Fitting an antibody Fv to a metal ABC transporter ATPase

The site on this metal ABC transporter ATPase from Tumebacillus posed a problem of mixed chemistry. A binder had to cover exposed hydrophobic side chains on helices and neighbouring strands while accommodating an arginine, a histidine and backbone groups that are costly to bury without hydrogen bond partners.

The target sequence was: MFPFLIGRRVYSMMKKYQIEILNHQPGRIELYSPMWKDSDEMSELLTQFDKEPGLHNIAFAKREGTLQISFDEALTKDYARLEQWMQRLEQFGRNR

The starting Fv was: VH: EVQLVESGGGLVQPGGSLRLSCAASGFTFGLQGTVWVRQAPGKGLEWVAFIFIIIYFEYYADTMKGRFTISRDNSKNTLYLQMNSLRAEDTAVYYCTRALFPDNLFDVWGQGTLVTVSS VL: DIQMTQSPSSLSASVGDRVTITCSASSSDDEIYWYQQKPGKSPKPWIYRDSNLASGVPSRFSGSGSGTDFTLTISSLQPEDFATYYCQHLDTTDSTFGQGTKVEIK

Folding the sequences together gives this model.
């Protein structure tokens, strides 16, 4: 994965899905999207990550459209795995 | 006005350490990337380290292997470059620049801070 | 390791001349960026993703190319164009800057 392109991909995904960052800190991020409210598709996507190593807690408040993720800080340096996750998210979004 | 200001450069002996600062004003570090780029005297540009703060993504050029680390102080809107085990070839002006997405253009540059590694 | 080769290393030209700087990459998937740097100053963004002019760049500048070969062209050189121009490639695996081309005005 090329480091300068990861930001473009994240930016594009956030724009496409109207994702806003509510809070971020080492090992934790909180997100919101109006498109996630009452979304069965979002719930389905999240099951793909239920047993993913390095992700500790994924809390989706379906009615509010908010998502909280806790993760190992070392995960940010596992570039091959980050690339695999980005590809899964991009493929899932294209099927919509 | 959007600005980046580097500081912390100076004269240091080989094997020494130095911490550079990059202070942002007119914007908050977030969805942009930040890149440290250096320029040895009379030479071209060389990227050193990249951080995409929102996911705490850090990536370093191979030539900095294990010697340089980025850190952040959110209360000061400031990024740091910790440089250890410095060598004469690390002598350069160090720039902090913003990588603007989605175009990936380094659009805002600081004035640079000079690091001289010499006996 | 991907190499970027800029040509020429330096050139001298008169006001009004057409100037072309080339940048060759080892990979055909490259996006090419250009930066202008004047002596004693920080680099400035100039051209991004091959052919798009950064904000404030005069229309006498253009970028072109495909595959591995890219150019920056100044259609009518002006005194304020004295600077060093750096190309930078980006691809899925690597990024490097070219060594620079110094443009001197006679």
């Amino acid at each position: 994965m090329f480091p300068f392109l990861i930001g473009r991909r994240v930016y594009s995904m956030m724009k496409k899905y109207q994702i806003e960052i509510l809070n971020h800190q080492p090992g934790r991020i909180e997100l919101y999207s109006p498109m996630w409210k009452d979304s069965d598709e979002m719930s389905e996507l999240l099951t793909q990550f239920d047993k993913e190593p390095g992700l500790h807690n994924i809390a989706f408040a379906k009615r509010e459209g908010t998502l909280q993720i806790s993760f190992d800080e070392a995960l940010t340096k596992d570039y091959a795995r980050l690339e695999q996750w980005m590809q899964r998210l991009e493929q899932f979004g294209r099927n919509r | 006005e959007v600005q980046l200001v580097e500081s912390g450069g100076g004269l240091v002996q080989p094997g020494g350490s130095l911490r550079l600062s990059c202070a942002a004003s007119g914007f908050t570090f977030g969805l942009q990337g930040t890149v440290w780029v250096r320029q040895a005297p009379g030479k071209g540009l060389e990227w050193v380290a990249f951080i995409f703060i929102i996911i705490y993504f850090e990536y370093y050029a191979d030539t900095m292997k294990g010697r340089f680390t980025i850190s952040r102080d959110n209360s000061k809107n400031t990024l740091y470059l910790q440089m250890n085990s410095l060598r004469a070839e690390d002598t350069a002006v160090y720039y902090c620049t913003r990588a603007l997405f989605p175009d990936n253009l380094f659009d805002v540059w600081g004035q640079g801070t000079l690091v001289t590694v010499s006996s | 390791d991907i190499q970027m080769t800029q040509s020429p290393s330096s050139l001298s030209a008169s006001v009004g001349d057409r100037v072309t700087i080339t940048c060759s990459a080892s990979s055909s998937d490259d996006e090419i960026y250009w930066y202008q740097q004047k002596p004693g100053k920080s680099p400035k963004p100039w051209i991004y993703r091959d052919s798009n002019l950064a904000s404030g760049v005069p229309s006498r500048f253009s970028g072109s190319g495909s595959g591995t070969d890219f150019t920056l062209t100044i259609s009518s050189l002006q005194p304020e164009d004295f600077a060093t121009y750096y190309c930078q490639h980006l691809d899925t695996t690597d990024s490097t800057f070219g060594q620079g081309t110094k443009v001197e005005i006679k």

All structures and effects on binding described here were computed, not measured. Numbering runs sequentially along each chain rather than by an antibody scheme. Binder residues carry VH or VL, and unprefixed residues belong to the target. Each trial modified the running best, initially the starting Fv, and only improvements were carried forward.

With VL T92->L/S95->V in CDR-L3, predicted engagement with the target faded sharply. VL T92 had made a backbone hydrogen bond with F2, and VL S95 had rested against F2 and F4. The variant could not be placed reliably, so crowding by the larger side chains was only a possible explanation.

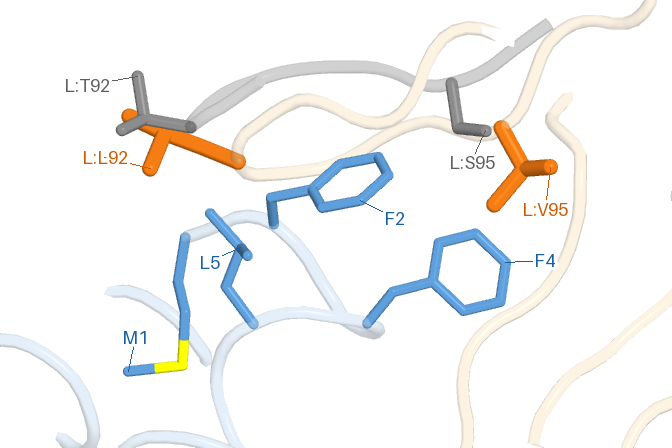
VL T92->L/S95->V is overlaid on the earlier pose near target F2, F4 and L5, with old side chains gray, new ones orange and target residues blue. These views use one predicted model apiece and draw its polar contacts as dashes; the text counts only contacts that most of the models share.

For VH Y59->L/F101->Q, the prediction was that binding stayed flat. The leucine in CDR-H2 exchanged the tyrosine's contacts with P3 and Y79 for contact with F4. The glutamine in CDR-H3 still lay against G7 and Y11 and added a hydrogen bond to the R8 backbone, perhaps offsetting packing lost elsewhere.

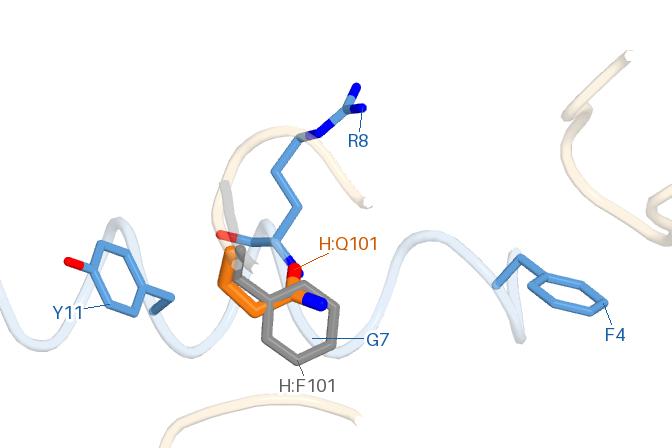
VH F101->Q is shown with target G7, R8 and Y11.

VH F57->I, in CDR-H2, amounted to a neutral change in computed binding. The ring had touched P3, I6, Y79 and L82, whereas isoleucine reached only I6 and Y79. A smaller hydrophobic side chain apparently sufficed.

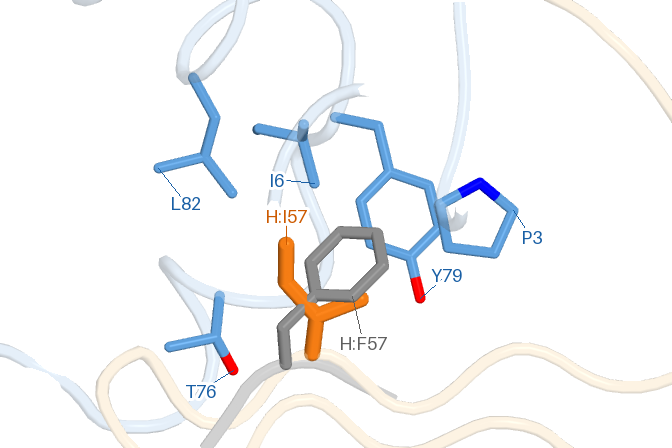
VH F57->I is shown with target P3, I6, Y79 and L82.

When VH F57->S/E58->K was examined, the result was a large predicted loss relative to the running best. No dependable binding geometry emerged. Serine removed a hydrophobic ring, while lysine reversed the charge of a residue whose backbone had bonded to Y79. Either could have been responsible.

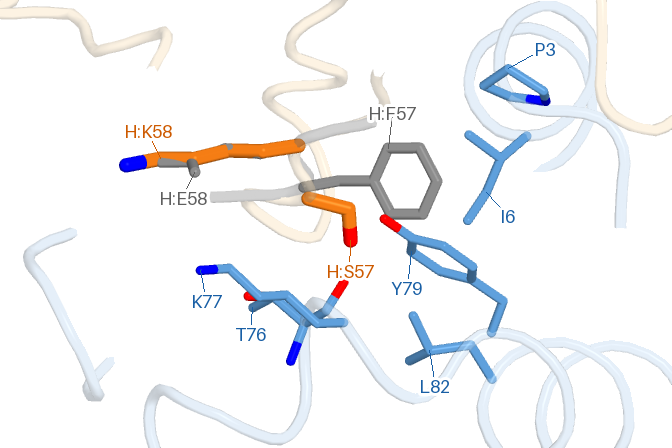
VH F57->S/E58->K is overlaid on the earlier pose near target I6, K77 and Y79.

The VH G30->L variant was predicted to be a stronger binder and became the running best. This CDR-H1 glycine had made no lasting contact, but leucine reached H24 on a target strand, probably burying more surface. VH I55 also gained contact with V10, and VH Y56 bonded to the R28 backbone while releasing P26 and T76. VH L31 lost contact with M14.

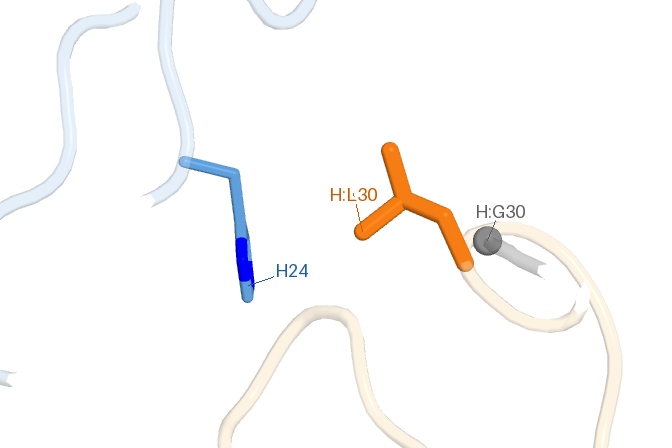
VH G30->L is shown with target H24.

In this binder, VH F106->R reduced modelled binding. Both the old and the new CDR-H3 side chain merely grazed F4, so direct contacts did not explain the loss. A charge may have been unwelcome in the hydrophobic surroundings of F4.

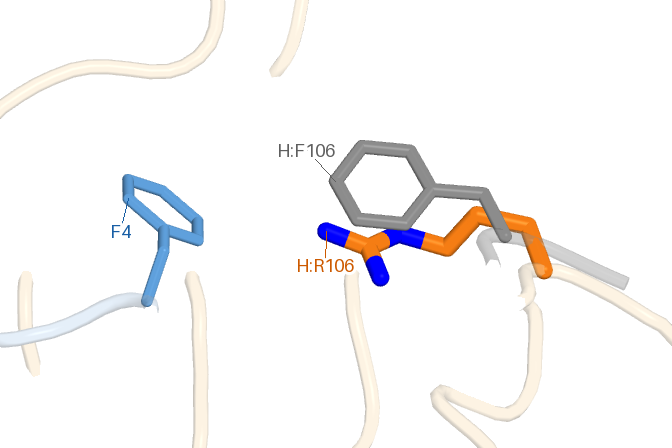
VH F106->R is shown with target F4.

With VH Y56->H/VL Y33->T, engagement was expected to fade. VH Y56 in CDR-H2 had nestled among H24, Q25, F71 and T76 and bonded to the backbones of Q25 and R28, but histidine kept only the T76 contact. In CDR-L1, threonine lost the hydrogen bond from VL Y33 to R8. Both losses plausibly contributed.

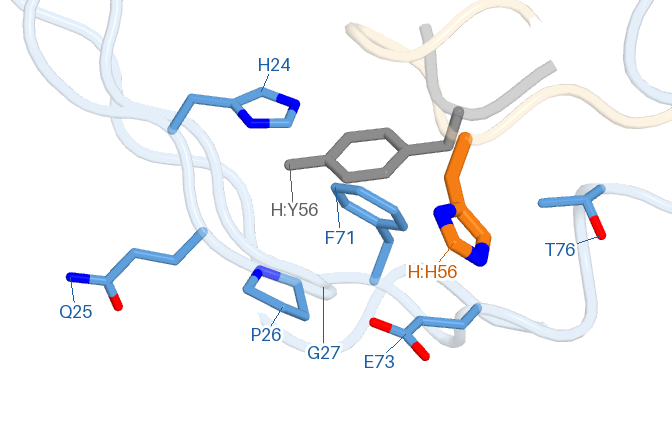
VH Y56->H is shown with target H24, Q25, F71 and T76.

For VH L30->V/F101->I, predicted binding went down. Valine kept H24 and added I21, and isoleucine retained G7 and Y11. However, the backbones of VH I53 and VH I54 lost hydrogen bonds to H24, and VH Y56 lost its bond to R28, suggesting an indirect disturbance of CDR-H2.

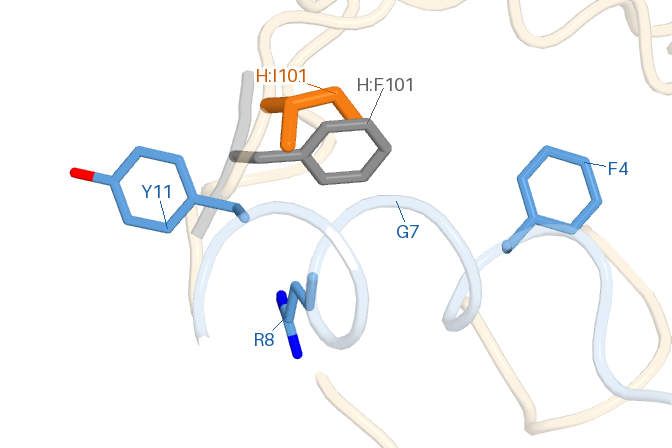
VH F101->I is shown with target G7, R8 and Y11.

VH P102->S, in CDR-H3, was a computed setback. Proline had leaned on Y11 while its backbone accepted a hydrogen bond from R8. Serine lost both interactions and only brushed R8, perhaps because the loop had become more flexible.

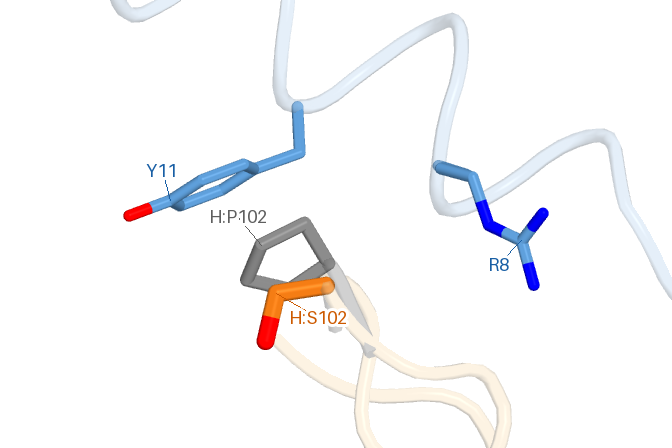
VH P102->S is shown with target R8 and Y11.

Examining VH P102->E gave a predicted loss relative to the running best. Glutamate preserved the proline's contacts and added a hydrogen bond to Y11, so contacts alone did not account for the result. Taken with the serine trial, this suggested that proline's rigid, nonpolar ring mattered more than an extra polar bond.

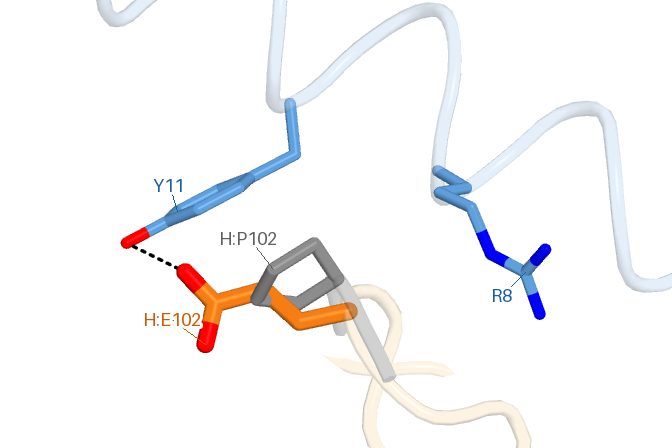
VH P102->E is shown with target R8 and Y11.

The VH F57->Y/F106->Y variant was predicted to be a far weaker binder. VH F57 had sat among M1, P3, I6, Y79 and L82, and VH F106 at the edge of F4. Burying a hydroxyl at either position might have been costly, but the modelled complex was too uncertain to tell.

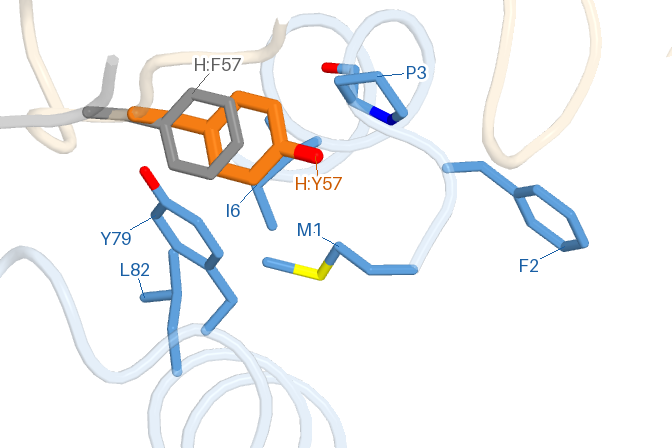
VH F57->Y is overlaid on the earlier pose near target P3, I6, Y79 and L82.

VH I54->P/VL T92->S did not appreciably alter computed binding. Proline in CDR-H2 kept I21 and gained packing against H24 and I29, but gave up M14 and the backbone bond to H24. VH L31 picked up M14 and I21, possibly compensating. The serine, like the threonine before it, made only glancing contact.

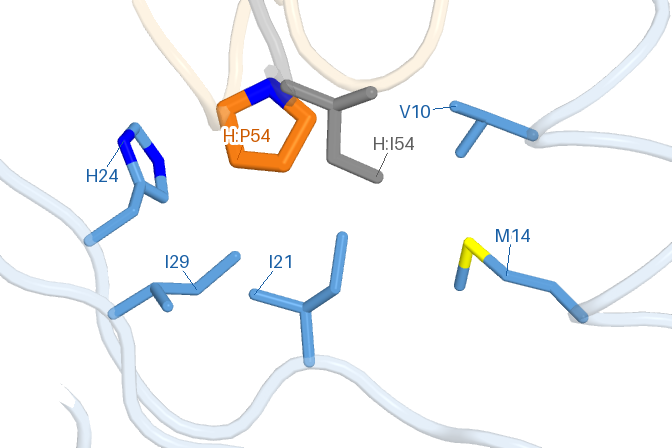
VH I54->P is shown with target M14, I21, H24 and I29.

With VH E58->V/F101->T, modelled engagement weakened. Valine preserved the backbone bond to Y79, and threonine still met G7 and Y11. Contacts shifted elsewhere, including loss of the bond from VH I53 to H24, but no clear cause stood out.

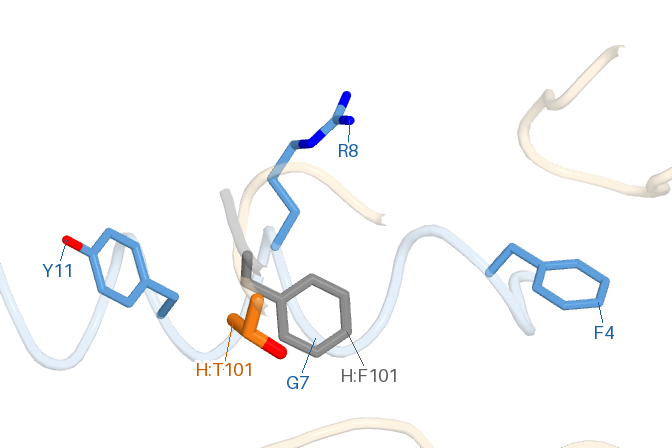
VH F101->T is shown with target G7, R8 and Y11.

For VH I54->L/F57->I, predicted binding went up, and both edits joined the running best. Leucine retained M14, I21 and the backbone bond to H24. Isoleucine traded the ring's broad contacts for F2, and VH Y56 gained a hydrogen bond to H24. VH F57->I had been neutral in an earlier background, so the gain might have come from the leucine's shape or from the combination.

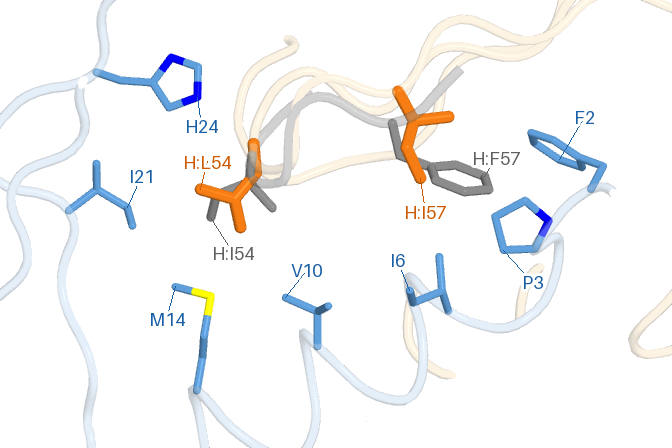
VH I54->L/F57->I is shown with target F2, M14, I21 and H24.

VH Y56->T was a setback for predicted binding. Threonine held on to T76 but lost the packing against H24, Q25 and F71, along with the hydrogen bonds to H24 and the Q25 and R28 backbones. As the histidine variant had hinted, this position seemed to need the reach of tyrosine's ring and hydroxyl.

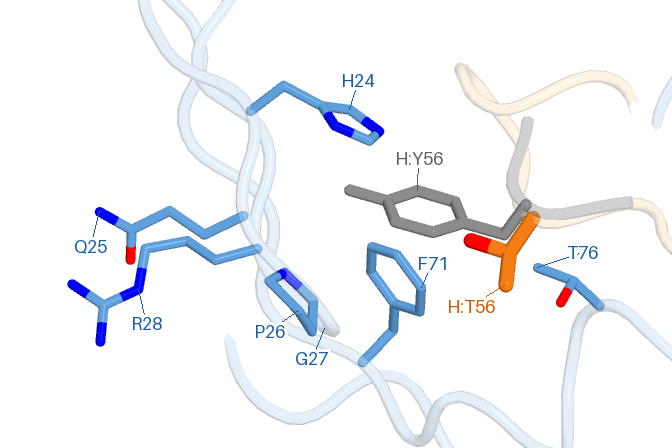
VH Y56->T is shown with target H24, Q25, R28, F71 and T76.

When VH F52->Y/I55->L was examined, the result was a predicted gain, and this CDR-H2 pair was carried forward. Tyrosine kept G7 but exchanged V10 for I6, while leucine kept both I6 and V10. VH L30 reached I21, and VH F50 and VH Y59 regained P3. The pair may have seated the loop better against the helix, though neither edit was tested alone.

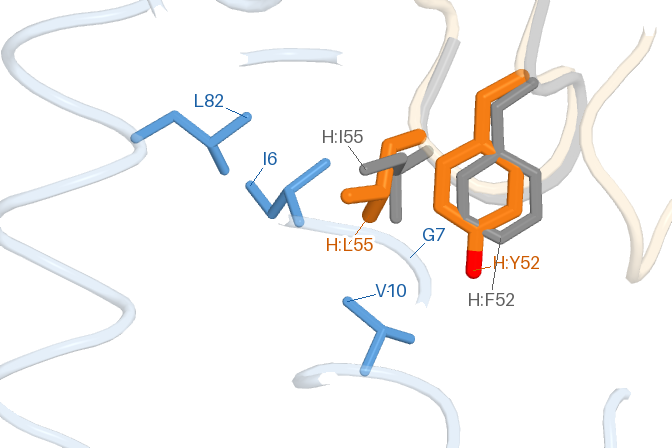
VH F52->Y/I55->L is shown with target I6, G7 and V10.

The VH F101->R variant was expected to bind far more weakly than the running best. Arginine kept contact with Y11 but lost G7. It probably covered the flat patch at this glycine poorly, and its positive charge may have been repelled by R8.

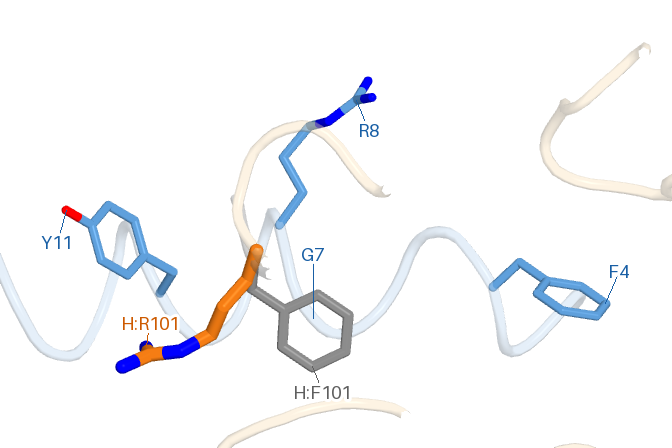
VH F101->R is shown with target G7, R8 and Y11.

The best design overall carried VH G30->L/F52->Y/I54->L/I55->L/F57->I and was predicted to bind far better than the start.

Its sequence was: VH: EVQLVESGGGLVQPGGSLRLSCAASGFTFLLQGTVWVRQAPGKGLEWVAFIYILLYIEYYADTMKGRFTISRDNSKNTLYLQMNSLRAEDTAVYYCTRALFPDNLFDVWGQGTLVTVSS VL: DIQMTQSPSSLSASVGDRVTITCSASSSDDEIYWYQQKPGKSPKPWIYRDSNLASGVPSRFSGSGSGTDFTLTISSLQPEDFATYYCQHLDTTDSTFGQGTKVEIK

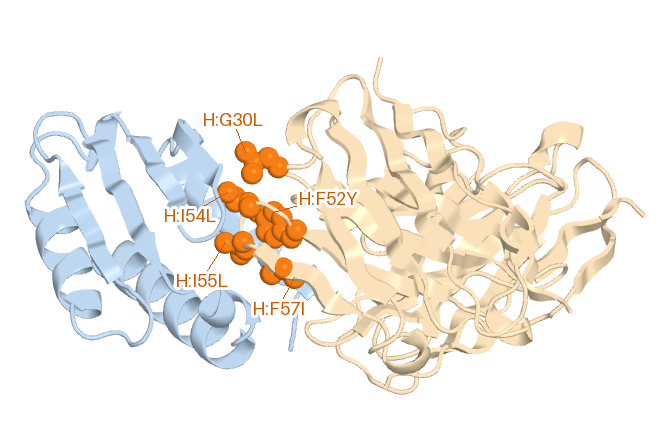
The final complex is shown with the target pale blue, the binder pale orange and side chains that differ from the start as orange spheres.

For this target, the predictions favored an interface centred on CDR-H2. They preferred leucine at VH 30 against I21 and H24, and tyrosine at VH 56 for both packing and hydrogen bonds. Tyrosine at VH 52 with leucine at VH 55 suited the helical face at I6, G7 and V10, while leucine at VH 54 with isoleucine at VH 57 covered M14, I21 and Y79. In CDR-H3, VH F101 and VH P102 remained the choices against Y11, although glutamine at VH 101 was tolerated in a pair. VH W47, VH F50 and VL L90 surrounded F4, and VL E31 and VL Y33 supplied polar partners for R8, but none of these was tested alone.

The predictions argued against arginine at VH 101 or VH 106, a shorter side chain at VH 56, and serine or glutamate in place of VH P102. Paired edits also cautioned, less conclusively, against hydroxyl groups at VH 57, beta-branched residues at VH 101, and added hydrophobic bulk at VL 92 and VL 95.